Researcher: A tyrosine at the end of a helix, close to an aspartate, marks this site on ribonuclease VapC from Terriglobia.

The target sequence is MNTAGSVLLDTNVVVAYFRGDKDLHPHFVGATPLNLPWVVLGELYYGAQRAQRRQEQLAYIHDLLTYAEVLFPNHETTTTYGQVKSELAQLGKPIPDNDLWIAAMARQYDLPLATRDAHFAHVPRVTTLAW

The starting 66-residue minibinder is MTDRERKRRVRQLRREVYERFLGDPAGAEEYAREKLRELYGEDYVRRYPDDIDDQVKSILRFMAPR

The predicted pose of the binder on its target:
Amino acid sequence: MNTAGSVLLDTNVVVAYFRGDKDLHPHFVGATPLNLPWVVLGELYYGAQRAQRRQEQLAYIHDLLTYAEVLFPNHETTTTYGQVKSELAQLGKPIPDNDLWIAAMARQYDLPLATRDAHFAHVPRVTTLAW
Amino acid sequence: MTDRERKRRVRQLRREVYERFLGDPAGAEEYAREKLRELYGEDYVRRYPDDIDDQVKSILRFMAPR
């Protein structure tokens, strides 16, 4: 899969966009391809199941999928996960499991990660974008 | 057409509307519907009008003045 020149999306950025954050609009209509880790898509569907307006949230997700790519894990994702988890444990800075999978994909593909979560600042060799 | 190429063209359409139709929601809607028709084909648009409507709403989300 060719992901060069693209961005990896964290859940909190997508949720902010769904809620109408105008500062994010240029990023979601820009030329740069957007990649959605499978765990983020799962969190979005979980959020939709809990939402008062479930069908509206599902429509937002289905629309996002018309222009964003979904990234599923492969064997290298799992070995990268182990490396990142070990490194963060050695630093005394563990992060939640879903964030760890996202960080692993960002490192594996050398993709900047669009996130509003400060947890990722401590992950070696992962670049973050404060969208 | 591959799924990846379709997504690229949808991104291009979204960018074109944002850049060219600010303050013109009626023109933006007409343009978006024409381009989606070209992209998906008449049979798809006829079979799945709600999907097309949802995409148009997303494309126009911030076009109206506030």

How do they meet?

Modeller: All structures and binding changes here are computed, and none is confirmed by measurement. The binder's first helix lies against that tyrosine, target Tyr67, while its fourth helix and tail reach from target Thr66 and Asp63 across to Tyr17.

Researcher: What does R14N do in the binder's first helix?

Modeller: The modelled interaction gets much weaker. Binder Arg14 hydrogen-bonds to target Tyr17 and Tyr67, rests against Tyr67 and forms a salt bridge with Asp63. Asparagine, shorter and neutral, probably cannot span that group, and the mutant has no reliable placement.

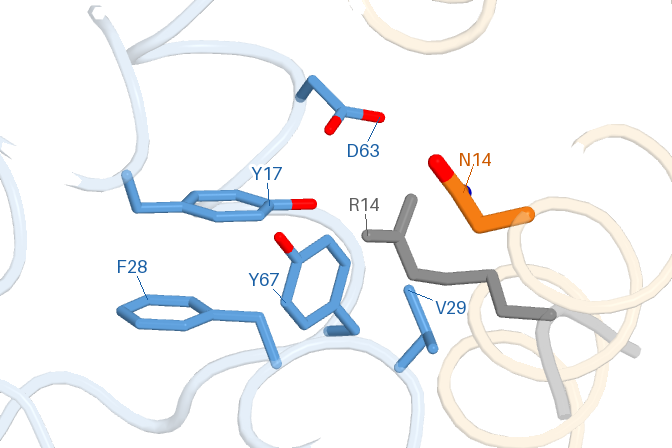
R14N beside target Tyr17, Asp63 and Tyr67, with the old side chain gray, the new one orange and target residues blue. Each close-up shows one of several predicted models, with close polar atoms joined by dashes; some don't hold up in repeat predictions, and the text doesn't count them.

Researcher: And I59M, in the fourth helix?

Modeller: The modelled interface improves greatly, making this the current lead. Neither isoleucine nor methionine touches the target consistently, so the contacts do not explain the gain.

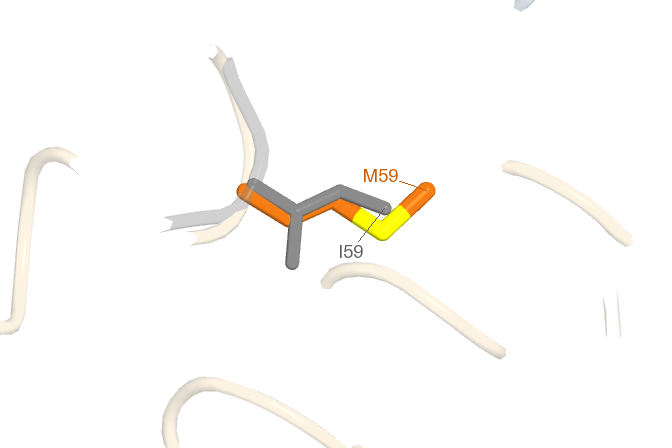
I59M, with no target residue near enough to draw.

Researcher: What about Y40W with D54N?

Modeller: The pair is expected to help, and both join the lead. In the second helix, tryptophan rests against target Thr66, which tyrosine only grazes. Binder position 54, in the fourth helix, still just brushes target Ala59 and Asp63, though losing its negative charge may ease repulsion. Either swap could be responsible.

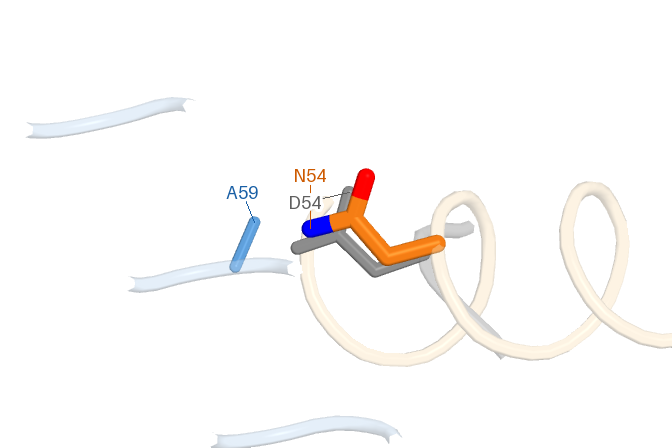
D54N beside target Ala59.

Researcher: How do R15Q, N54V and Q55M fare together?

Modeller: They are computed to be strongly unfavorable. In the first helix, binder Gln15 keeps arginine's contact with target Ala31 and adds Gly30. Binder Val54 only skims target Ala59, Met55 gives up glutamine's packing against target Thr66, and binder Ser58 loses its hydrogen bond to target Asp63. The fourth helix may sit less well, but no single swap can be blamed.

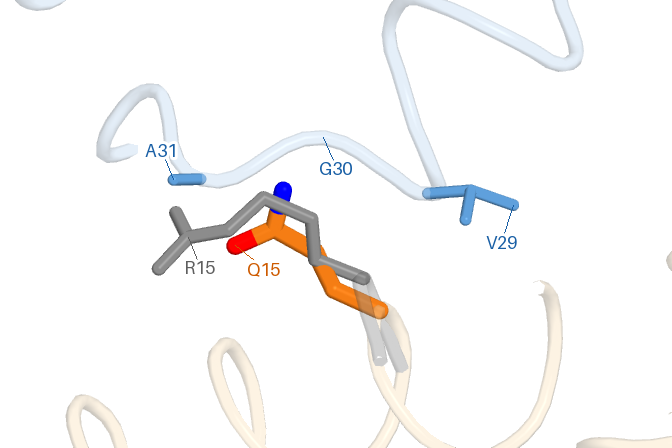
R15Q near target Val29, Gly30 and Ala31.

Researcher: And Q55K with M59S?

Modeller: The modelled interface deteriorates sharply. Binder Lys55 hardly reaches target Thr66, and Ser59, like methionine, makes no lasting target contact. Binder Arg14 also loses a hydrogen bond to the backbone of target Phe28. Small, polar serine might support the helix less well, though the lysine could equally matter.

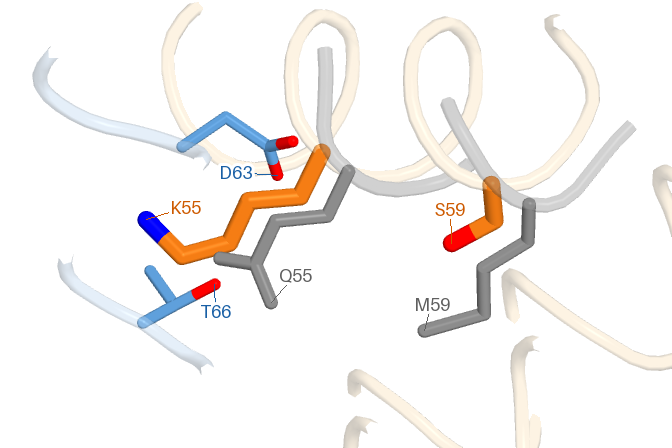
Q55K and M59S with target Asp63 and Thr66.

Researcher: What happens with R14M and W40Y?

Modeller: Together they are expected to hurt badly. Binder Met14 still lies against target Val29 and Tyr67 but lacks arginine's hydrogen bonds to Tyr67 and the Phe28 backbone. Binder Tyr40 only grazes target Thr66. Packing alone seems insufficient at position 14, although the second swap clouds that inference.

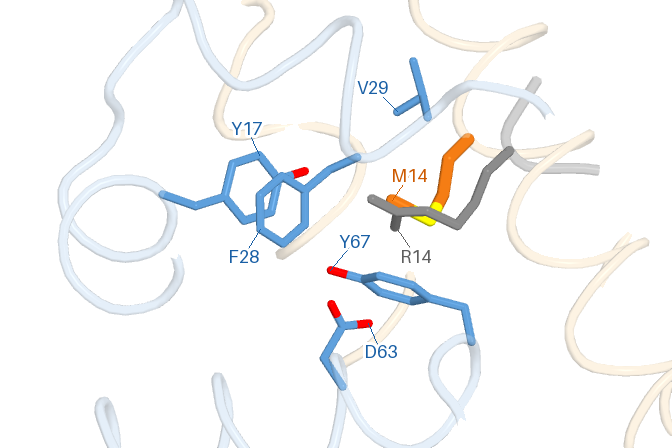
R14M among target Phe28, Val29 and Tyr67.

Researcher: And R14G with N54Q?

Modeller: The modelled interaction becomes far weaker. No dependable bound arrangement emerges. Glycine removes the whole side chain that reaches target Phe28, Val29 and Tyr67, and may loosen the helix; the glutamine's share is unknown.

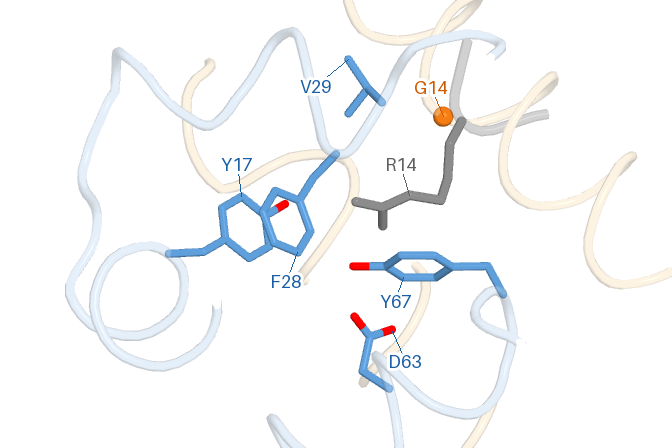
R14G facing target Phe28, Val29 and Tyr67.

Researcher: What about W40Y, Q55M and S58H?

Modeller: This mutant is computed to be favorable and becomes the current lead. Binder His58 trades serine's hydrogen bond to target Asp63 for packing across Ala59, Tyr60 and Asp63. Binder Met55 keeps contact with target Thr66, Tyr40 loses it, and Asn54 gains a hydrogen bond to the target's Ala59 backbone. The ring may cover this helical surface better, but its effect is not isolated. Both other swaps also occur in earlier losing mutants, so a combination's outcome need not apply to each member.

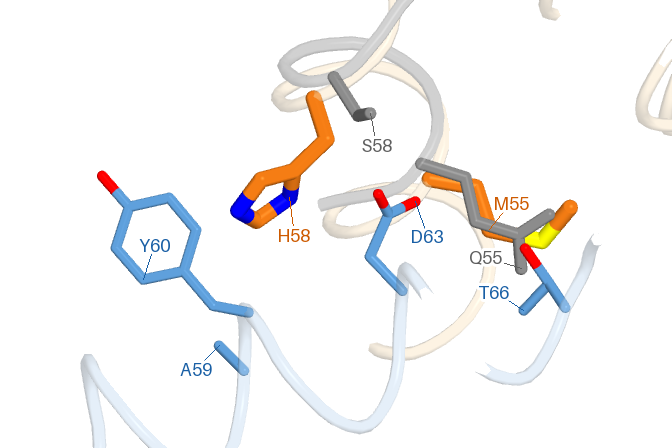
S58H and Q55M alongside target Ala59, Tyr60, Asp63 and Thr66.

Researcher: How about R11L, R14L and F62Y?

Modeller: The modelled interface deteriorates severely, and the binder cannot be placed with confidence. In the lead, binder Arg11 lies against target Pro33 and Tyr67 and hydrogen-bonds to the Tyr67 backbone. Leucine side chains cannot supply either arginine's polar bonds, a plausible cause, though the added hydroxyl in the tail loop may contribute.

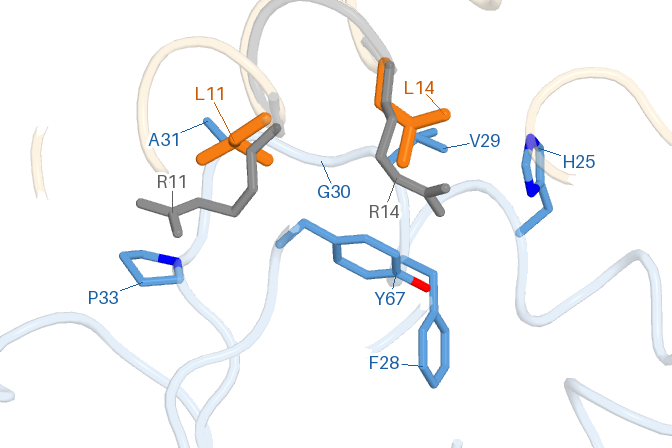
R14L and R11L laid onto the earlier design's pose, near target Phe28, Pro33 and Tyr67.

Researcher: What does H58M do alone?

Modeller: It is expected to hurt, so histidine stays. Methionine still meets target Tyr60 and Asp63 but misses Ala59, and binder Arg14 loses contact with target Val29. A flat, polar ring seems to suit this patch better than a flexible, nonpolar chain.

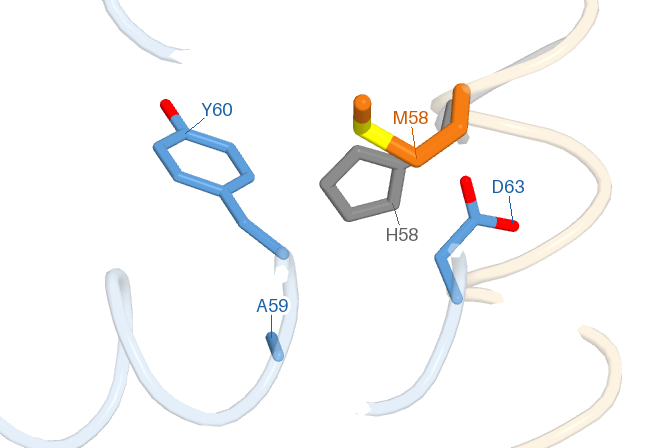
H58M against target Ala59, Tyr60 and Asp63.

Researcher: And R11Q, Y18R and F62Y?

Modeller: That combination is computed to be highly unfavorable. It leaves no trustworthy pose to inspect. In the lead, Tyr18 on the binder's first helix covers target His25 and Val29, while binder Phe62 nestles among target Tyr17, Gly20, Lys22 and His25. More polar replacements may disturb that packing, and glutamine may fall short of Arg11's partners.

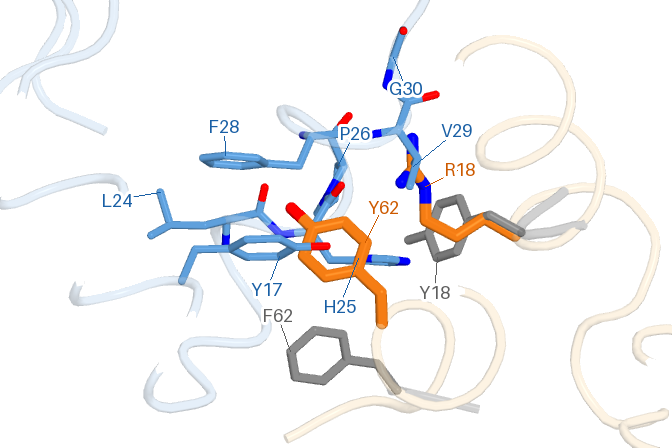
F62Y and Y18R laid onto the earlier design's pose, near target Tyr17, His25 and Val29.

Researcher: What follows from V10Q with F62L?

Modeller: The modelled interaction gets much weaker. Gln10, in the binder's first helix, retains valine's contacts with target Thr66 and Tyr67. Binder Leu62 keeps target Tyr17 but leaves Gly20 and Lys22 for Tyr60, meeting His25 through a backbone hydrogen bond. The binder shifts, and its Arg14 loses target Phe28 and Val29. The phenyl ring may help hold the orientation.

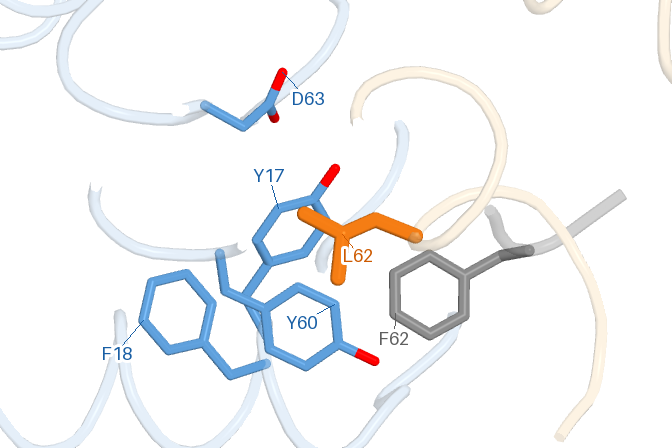
F62L near target Tyr17 and Tyr60, with the old binder laid onto the new pose.

Researcher: And R4H, early in the first helix?

Modeller: The modelled interface is essentially unchanged, and the lead keeps arginine. Histidine preserves the packing against target Glu69 and adds a hydrogen bond to it, so an extra bond need not bring a predicted gain.

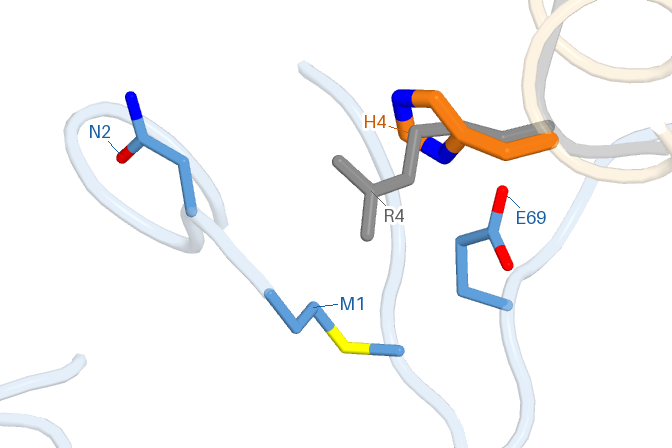
R4H near target Met1, Asn2 and Glu69.

Researcher: What about R4M with R61Q?

Modeller: These swaps are computed to be unfavorable. Binder Met4 still touches target Glu69. In the fourth helix, binder Arg61 hydrogen-bonds to target Tyr60 and the backbone of Tyr17 and Phe18, whereas glutamine bonds only to Tyr17. That shrunken network is the likelier cause.

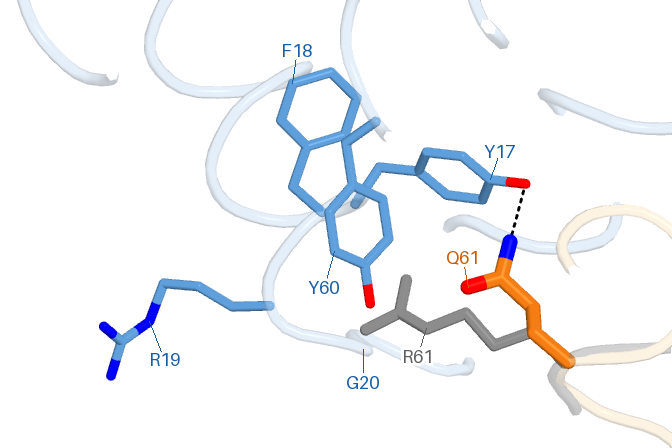
R61Q beside target Tyr17, Phe18 and Tyr60.

Researcher: And K7I with R11E?

Modeller: They are expected to hurt greatly, with no convincing docked arrangement. In the lead's first helix, Lys7 hydrogen-bonds to the backbone of target Leu65 and Ala68, as Arg11 does to that of target Tyr67. Neither new side chain can donate such bonds, and glutamate may be repelled by target Glu69.

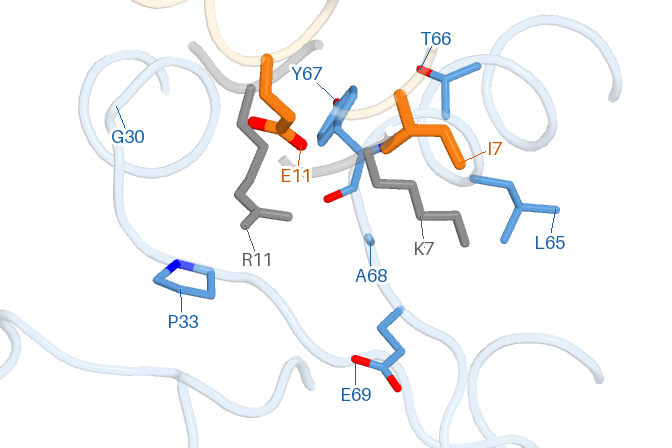
K7I and R11E around target Leu65, Tyr67, Ala68 and Glu69.

Researcher: How does N54M with F62T fare?

Modeller: The modelled interface deteriorates markedly. Binder Met54 loses asparagine's hold on target Ala59. Binder Thr62 hydrogen-bonds to target Tyr17 and touches Tyr60, but gives up Gly20, Lys22 and His25. Either loss could matter.

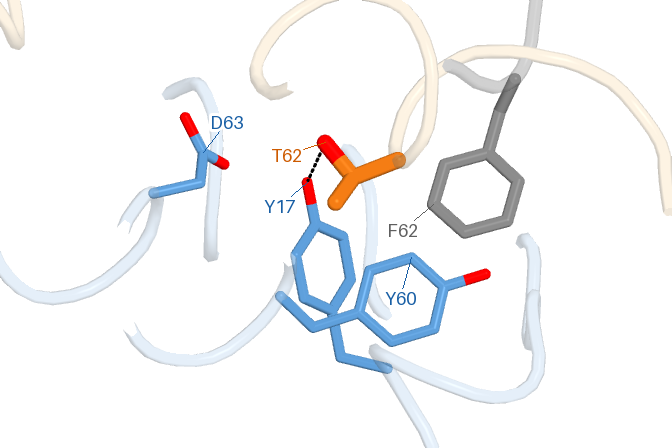
F62T near target Tyr17, Tyr60 and Asp63, with the old binder laid onto the new pose.

Researcher: Which design comes out best overall?

Modeller: The one carrying D54N, Q55M, S58H and I59M, with position 40 back to tyrosine. Its modelled interaction is much stronger than the starting design's, and its interface is predicted with confidence.

Its sequence is MTDRERKRRVRQLRREVYERFLGDPAGAEEYAREKLRELYGEDYVRRYPDDIDNMVKHMLRFMAPR

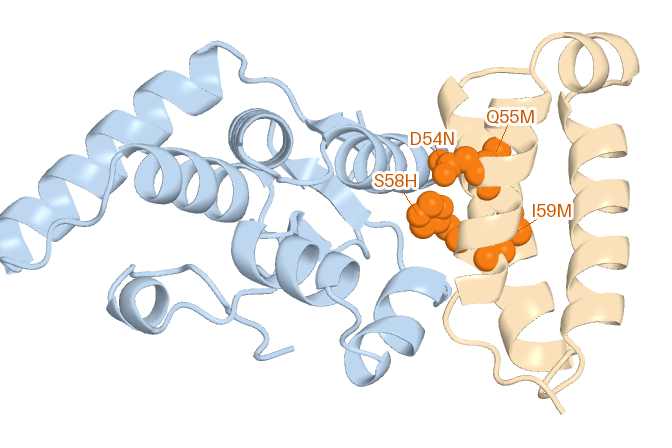
The whole final complex, with the target pale blue, the binder pale orange and side chains that differ from the start as orange spheres.

Researcher: What does this target want from a binder?

Modeller: The predictions favor long, positively charged hydrogen-bond donors: binder Arg14 among target Tyr17, Asp63 and Tyr67, and binder Lys7, Arg11 and Arg61 reaching the target's backbone. They favor rings for packing, with binder Tyr18 and Phe62 around target His25, and binder His58 over target Ala59, Tyr60 and Asp63. Binder Met59 is favored despite having no steady target contact, while neutral Asn54 and nonpolar Met55 are supported only in combinations.

They argue against shortening or neutralizing those donors, or replacing those rings, although much of that evidence comes from combined swaps. The clearest single-swap warnings are asparagine at binder position 14 and, less severely, methionine at 58.